A phenylalanine at the end of a helix marked the site studied on the putative monooxygenase ydhR, a surface of helices and loops that mixed hydrophobic and charged side chains. Variants of an antibody Fv were compared against it. All structures and binding outcomes were predicted by computer from a model of the interface, and none was measured.

Target sequence: MPVLLQVDFKSEGPFGQEMSEAYADLAKSINGEPGFLWKIWTENEETQEAGGIYLFDTRQHAEDYLTMHTARLESFGITGIRGRIFDVNGPLTEMTSGPVK

Starting Fv: VH: QVQLVQSGAEVKKPGSSVKVSCKASGGTFSRGYFSWVRQAPGQGLEYLGYIKPSDGETRYNQKFKGRVTITADKSTSTAYMELSSLRSEDTAVYYCARLILDMNTWTLIDYWGQGTMVTVSS VL: DVVMTQSPLSLPVTLGQPASISCRSSQSLDEIIAKEGFYWFQQRPGQSPRRLIYKASTLDSGVPDRFSGSGSGTDFTLKISRVEAEDVGVYYCMQLLKGMMTFGQGTKLEIK

Predicted starting complex, target first:
Amino acid sequence: MPVLLQVDFKSEGPFGQEMSEAYADLAKSINGEPGFLWKIWTENEETQEAGGIYLFDTRQHAEDYLTMHTARLESFGITGIRGRIFDVNGPLTEMTSGPVK
Amino acid sequence: QVQLVQSGAEVKKPGSSVKVSCKASGGTFSRGYFSWVRQAPGQGLEYLGYIKPSDGETRYNQKFKGRVTITADKSTSTAYMELSSLRSEDTAVYYCARLILDMNTWTLIDYWGQGTMVTVSS
Amino acid sequence: DVVMTQSPLSLPVTLGQPASISCRSSQSLDEIIAKEGFYWFQQRPGQSPRRLIYKASTLDSGVPDRFSGSGSGTDFTLKISRVEAEDVGVYYCMQLLKGMMTFGQGTKLEIK
Repeated sequence: MPVLLQVDFKSEGPFGQEMSEAYADLAKSINGEPGFLWKIWTENEETQEAGGIYLFDTRQHAEDYLTMHTARLESFGITGIRGRIFDVNGPLTEMTSGPVK
Repeated sequence: QVQLVQSGAEVKKPGSSVKVSCKASGGTFSRGYFSWVRQAPGQGLEYLGYIKPSDGETRYNQKFKGRVTITADKSTSTAYMELSSLRSEDTAVYYCARLILDMNTWTLIDYWGQGTMVTVSS
Repeated sequence: DVVMTQSPLSLPVTLGQPASISCRSSQSLDEIIAKEGFYWFQQRPGQSPRRLIYKASTLDSGVPDRFSGSGSGTDFTLKISRVEAEDVGVYYCMQLLKGMMTFGQGTKLEIK
């Protein structure tokens, strides 16, 4: 049963096109994370926040990633970290054309 | 390219204060950390603390307990370190270092100033 | 507070021979966090510290491949496979955590 992970944190930038260019290699490498299915990369330049919405194949993989990623962000001095894991309601998500895999 | 240029050498008397400047060019001044590290003659590197210019957050090595103050001025792209109640053992080269997080590699990229010699003698 | 302990503090080496420097952290960190924040610096006389290795084992640009780093958790090692005259200087390990830099005491490498 896939689960959704939401992470956001305070970010000094870059944003927009600069962010896309600066983090392309990171985006490619995330595909190797255990249980990772996909990520929607999120940013808000007005609030100075960045993060993502991730889909993982299992809750354990999502929890393991969240624990490590939060500690990593903290180790680099990132603040305002918010991470939450949700179950996905598969039938409703599919009715609204949301990705469940 | 990020460059850091520090103020010149200083000679100080015990009990006084010194303020060393570190002017940054290149990159976005508000990103990352400005850190201060010193090195007494013949000795190792010793961390003093940092400031994050983006929000003004500071953190200090407890060894210096209230004697060190680190500040940043965004308008001049300059970081400062002030050390008070100077003693002879504070004689050292003081380095500023800038650390910028590269999330592609999960690395803080370090850039160093040229160092500022501070001599404390009576 | 984290303490980084280097061994040895003085390392006389014959040219062409290998050298090895250890660094031990007083605090066990998550394995990924420890590696990502672990650095080796070289300082030649009269110069600012130069990064040699970051992420415990990744050589910085321009560093000769005779240098290598390894380790995880609390124990890290810098090796030089064949010491050259230009390698003389002081070597520091450093752990970065939450913006704080913690240096080892330094290891002075000399040619004997």

Binder residues carry the prefix H: (heavy chain) or L: (light chain), and target residues have none. Numbering is sequential along each chain.

In the starting design, that phenylalanine, F76, lay against H:L101, H:W106 and H:L108 of CDR-H3. From the same loop, H:M103 contacted F9 and Y23, and H:N104 hydrogen-bonded to helical backbone. CDR-H1 met the E12–P14 loop and E18, while H:K52 bonded to the backbone of G77. CDR-L1 lay along M68, A71 and R72, and CDR-L3 reached S75. Each design was made from the running best, initially this Fv, and compared with it.

Design 1 combined H:Y33W with H:N104F and was predicted to bind more weakly. H:Y33 in CDR-H1 had only grazed F76, whereas H:N104 had rested on Y23 and hydrogen-bonded to the backbone of A22 and L26. A phenylalanine side chain cannot make such bonds, but the variant could not be placed reliably, and neither mutation could be blamed alone.

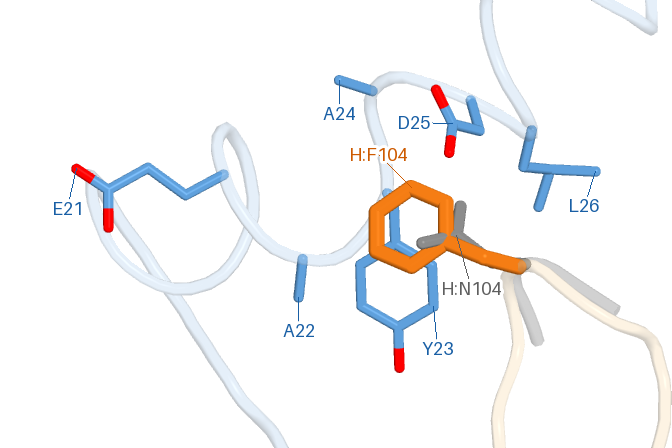
H:N104F, overlaid on the earlier pose near A22, Y23 and L26, with the old side chain in gray, the new one in orange and target residues in blue. The close-ups each come from a single predicted structure, whose polar contacts are dashed; some don't hold up in repeat predictions, and the text doesn't count them.

Design 2, carrying H:Y33V alone, was predicted to bind far more weakly. No dependable pose emerged, and the tyrosine's faint contact with F76 did not explain so large a loss. A short, β-branched side chain may have supported the neighboring loops poorly.

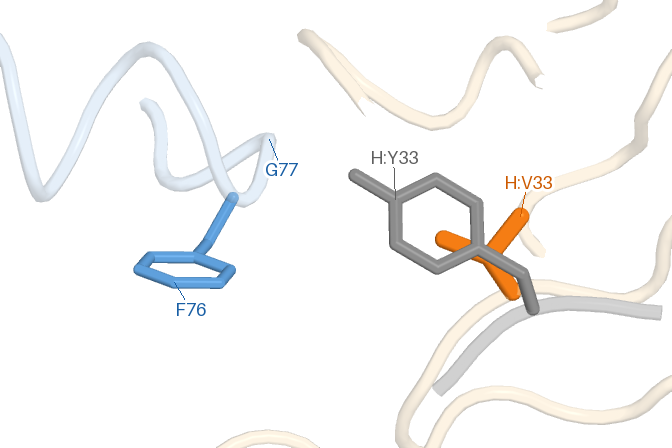
H:Y33V, overlaid on the earlier pose beside F76 and G77.

With L:I33V in CDR-L1, design 3 was predicted to bind about as tightly as the start. Valine lay against A71 and R72, as isoleucine had. Elsewhere, L:L96 gained contact with S75 and H:R31 lost contact with P14. The mutation was not retained.

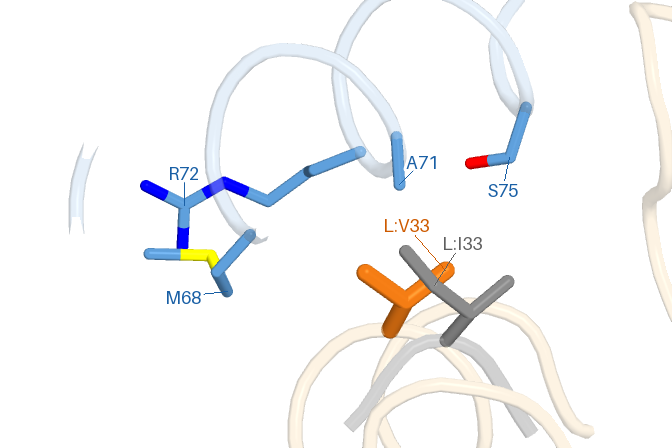
L:I33V with M68, A71, R72 and S75.

H:R31G, in design 4, led to far weaker predicted binding. This CDR-H1 arginine had stretched along E12, G13 and P14 and formed a salt bridge with E18. The variant had no trustworthy pose, but glycine offers neither the packing surface nor the charge, a plausible reason for the loss.

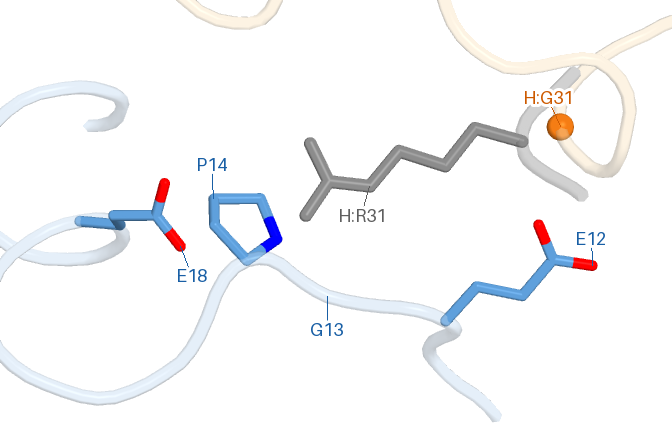
H:R31G with E12, G13, P14 and E18.

Design 5 placed H:R31Y at the same position and was predicted to bind more weakly. Its placement was also uncertain. Tyrosine offers some surface for packing but cannot form the salt bridge with E18, which would fit a smaller penalty than that of glycine.

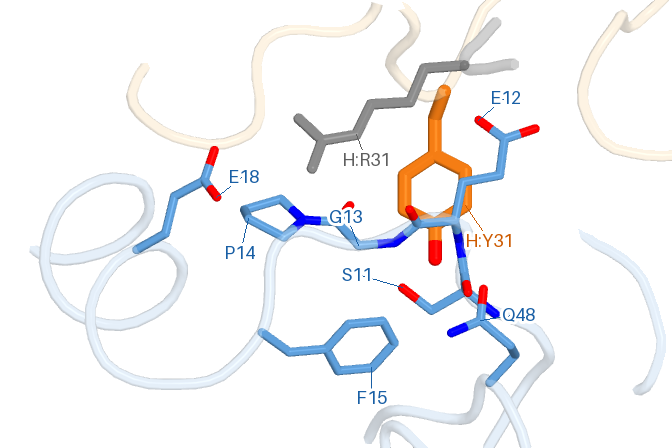
H:R31Y, overlaid on the earlier pose near E12, P14 and E18.

Design 6 introduced L:I32R and was predicted to bind more tightly, becoming the running best. Isoleucine at this CDR-L1 position had contacted M68. Arginine kept that contact and added a salt bridge with E33, although it brought positive charge close to R72. H:N104 also gained packing against A22, while L:E36 lost its packing against R72. The new charge pair may have outweighed the repulsion.

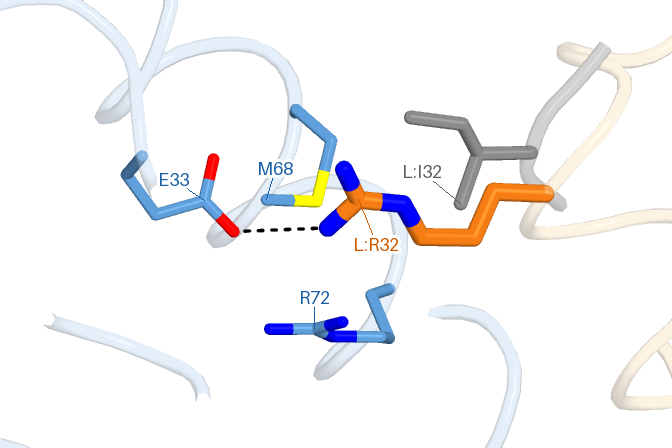
L:I32R with E33, M68 and R72.

Predicted binding was essentially unchanged in design 7, which paired H:E57Q with L:R32Q. In CDR-H2, H:E57 had rested on T79, whereas H:Q57 only brushed G77 and T79. L:Q32 kept the M68 contact and shed both the E33 salt bridge and the like charge near R72, effects that may have offset each other. H:R31 gained packing against E12, while the H:D55–K10 salt bridge and the packing of H:N104 against D25 were lost. The two mutations could not be judged separately, and neither was kept.

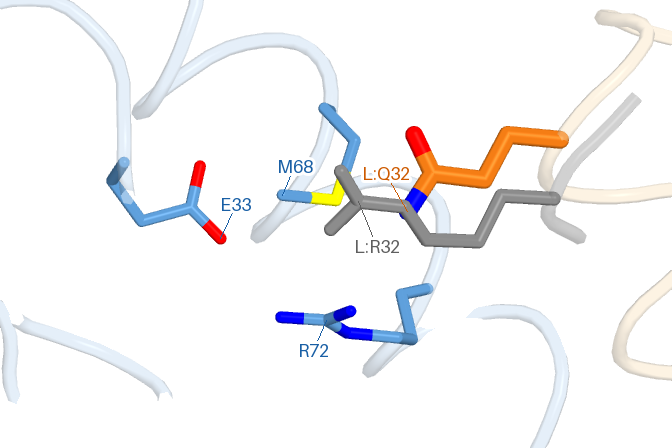
L:R32Q with E33, M68 and R72.

Design 8, with L:G99S in CDR-L3, was predicted to bind more weakly. Serine preserved glycine's main-chain hydrogen bond with S75 and added a bond to the backbone of F76. However, the H:R31–E18 and H:D55–K10 salt bridges disappeared, suggesting that making room for a side chain here shifted the Fv at the heavy chain's expense.

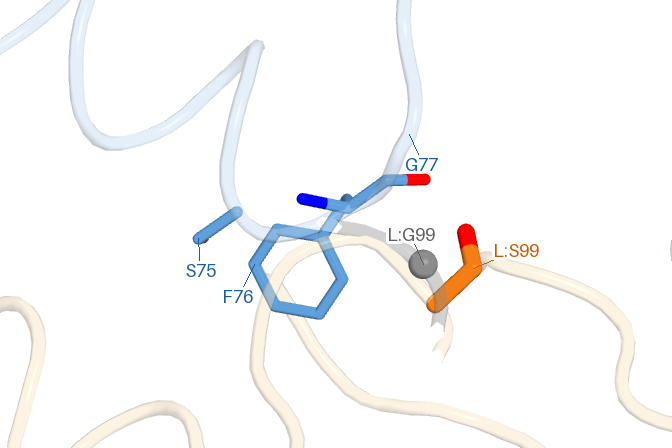
L:G99S with S75, F76 and G77.

Design 9 repeated L:I33V, now alongside L:R32, and was predicted to bind far more tightly. Valine again preserved the contacts with A71 and R72, and L:D30 newly contacted M68. These modest changes did not fully explain the gain, although the smaller side chain may have let the arginine-bearing loop settle against the helix. The contrast with design 3 suggested that the mutation's value depended on its neighbor. This design became the running best.

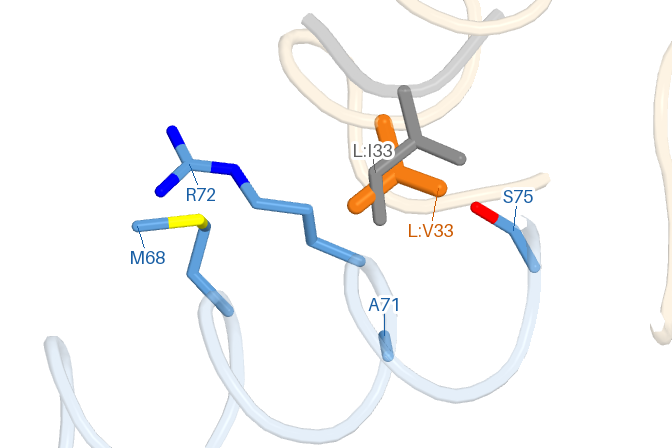
L:I33V beside M68, A71, R72 and S75.

Together, H:Y33M and L:L97N gave design 10 tighter predicted binding, and both were carried forward. Like the residues they replaced, H:M33 only skimmed F76 and L:N97, in CDR-L3, only skimmed S75. L:E36 gained contact with F76, while S75 lost its contact with L:L96 and its main-chain bond with L:K98. A small rearrangement around F76 may have helped, but neither mutation could be credited individually.

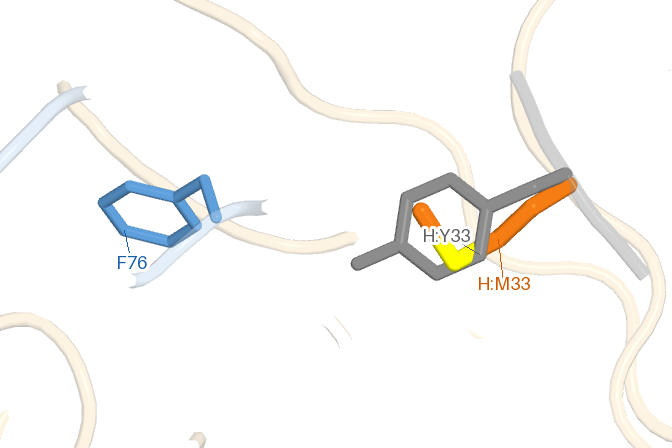
H:Y33M beside F76.

Design 11 added L:L29R in CDR-L1, with no appreciable change in predicted binding. Leucine had made no persistent contact with the target, and arginine just reached S75. The contacts of L:L96 and L:K98 with S75 returned without evident benefit, and design 10 remained the running best.

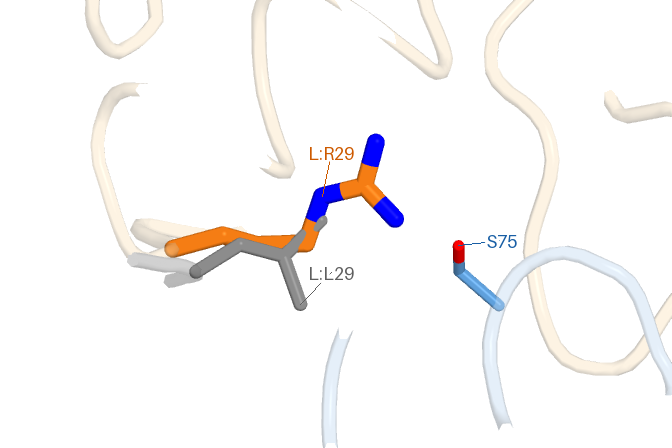
L:L29R beside S75.

With L:R32W, design 12 was predicted to bind far more weakly. Tryptophan spread over M68, R72 and F76 but gave up the salt bridge with E33. Although L:K98 regained its bond with S75, H:L101 lost contact with I78, and H:N104 lost its packing against A22 and its bond to the D25 backbone. The bulky ring may have gained local contact at the cost of displacing CDR-H3.

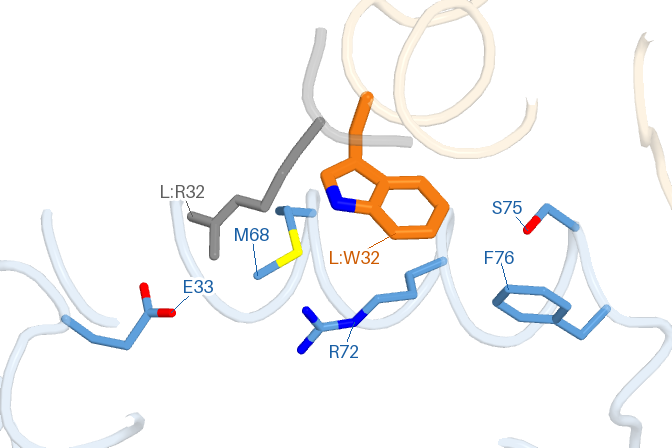
L:R32W with E33, M68, R72 and F76.

Design 13 joined H:M33F to L:R32Q and was predicted to bind more weakly. Phenylalanine, like methionine, made only glancing contact with F76. Glutamine lost the E33 salt bridge and this time merely brushed M68 and R72. That looser contact might explain the difference from design 7, but the background and the accompanying mutation also differed.

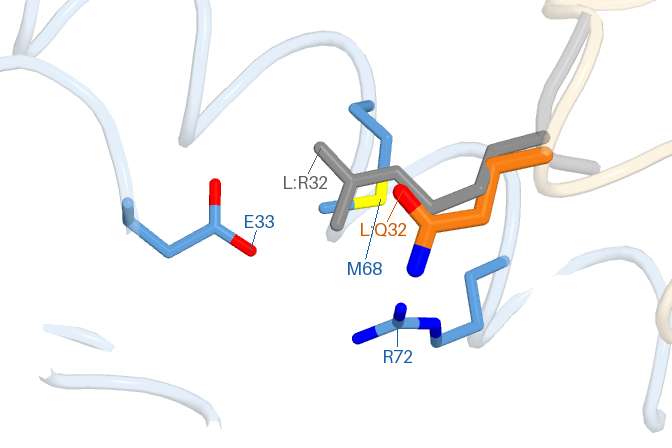
L:R32Q beside E33, M68 and R72.

H:S30T left design 14 level with the running best in predicted binding. Serine and threonine both lay at the fringe of E12, so the extra methyl group in CDR-H1 apparently found little to engage.

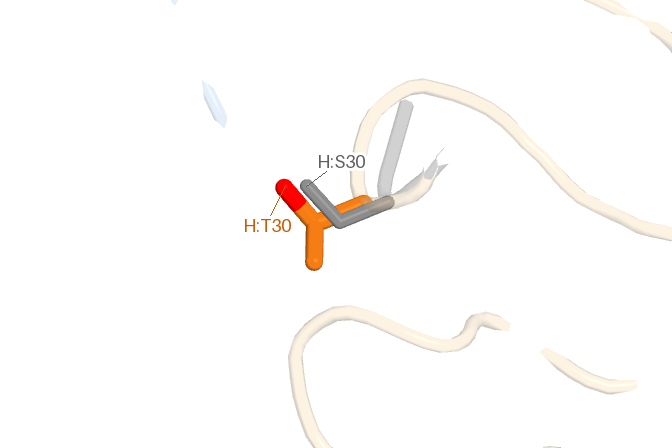
H:S30T, with no target residue near enough to be drawn.

Design 15, bearing H:S54V in CDR-H2, was predicted to bind about as tightly as the running best. Serine had grazed E12, and valine grazed both E12 and Q48. The indifference to a polar or hydrophobic side chain was consistent with a peripheral position.

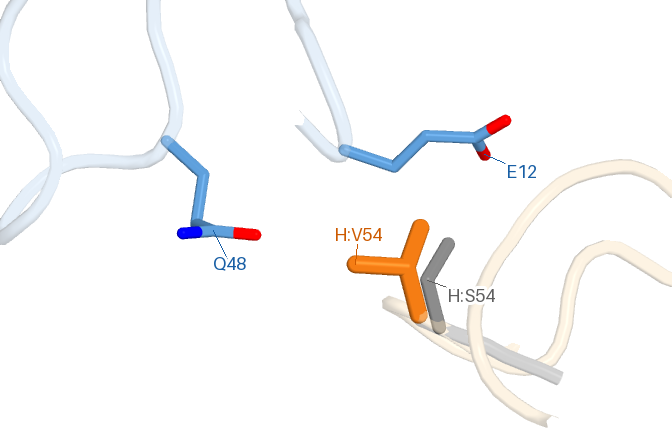
H:S54V with E12 and Q48.

For design 16, which combined H:W106Q with L:L96M, far weaker binding was predicted. The tryptophan had nestled among L26, H69, R72, L73 and F76, whereas glutamine engaged only R72, through packing and a hydrogen bond. In CDR-L3, leucine's contact with F76 gave way to a light touch of methionine on S75. The H:M103–F9 and L:E36–F76 contacts were also lost. Removing the large ring from a largely hydrophobic patch was the likeliest cause, although it was not tested alone.

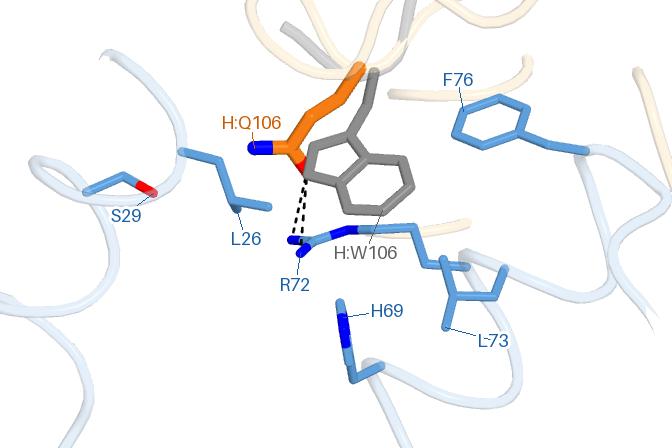
H:W106Q with L26, H69, R72, L73 and F76.

Design 17 carried L:G99N and was predicted to bind far more weakly. The main-chain bond with S75 persisted and L:K98 regained its own, but the H:D55–K10 salt bridge and the L:E36–F76 contact were lost. As with serine, the losses appeared elsewhere, suggesting that glycine's small size or backbone freedom helped both chains sit well on the target.

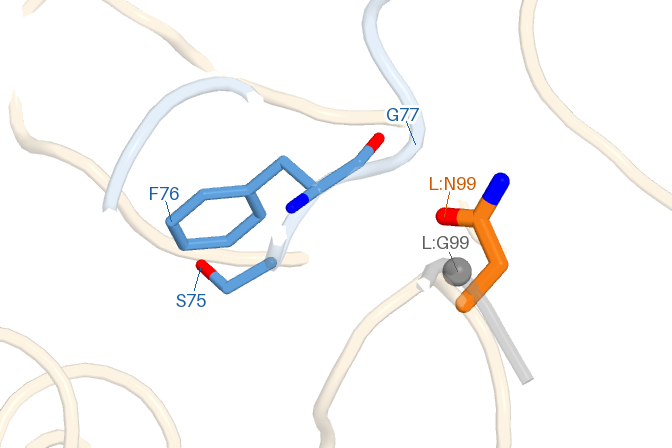
L:G99N with S75, F76 and G77.

Design 10 ranked highest overall and was predicted, with a confidently modelled interface, to bind far more tightly than the start. It carried H:Y33M, L:I32R, L:I33V and L:L97N.

Final Fv: VH: QVQLVQSGAEVKKPGSSVKVSCKASGGTFSRGMFSWVRQAPGQGLEYLGYIKPSDGETRYNQKFKGRVTITADKSTSTAYMELSSLRSEDTAVYYCARLILDMNTWTLIDYWGQGTMVTVSS VL: DVVMTQSPLSLPVTLGQPASISCRSSQSLDERVAKEGFYWFQQRPGQSPRRLIYKASTLDSGVPDRFSGSGSGTDFTLKISRVEAEDVGVYYCMQLNKGMMTFGQGTKLEIK

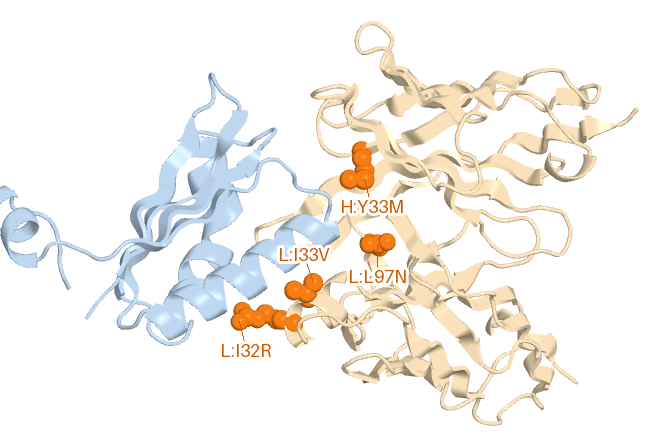
The whole final complex, with the target in pale blue, the binder in pale orange and side chains that differ from the start as orange spheres.

Taken together, the predictions favored a hydrophobic center flanked by complementary charges. A large aromatic residue, H:W106, lay between L26 and the H69–F76 helix. H:L101, H:L108 and L:L96 surrounded F76, H:M103 covered F9 and Y23, and the amide of H:N104 bonded to the backbone of A22, D25 and L26. These preferences rested on modelled contacts and, in some cases, paired mutations. Single mutations supported the long, positive side chains of H:R31 and L:R32, facing E18 and E33 respectively, and the model also paired H:D55 with K10 and L:E36 with R72.

The predictions further favored keeping L:G99, using the compact L:V33 when L:R32 was present, and taking H:M33 and L:N97 as a pair. The mutations tried at the peripheral H:S30, H:S54 and L:L29 made little difference. Disfavored changes were glycine or tyrosine in place of H:R31, valine in place of H:Y33, tryptophan in place of L:R32, serine or asparagine in place of L:G99, and the pairs that replaced H:N104, H:W106 or H:M33. Extra local contacts did not improve predicted binding when they came at the cost of salt bridges or CDR-H3 packing.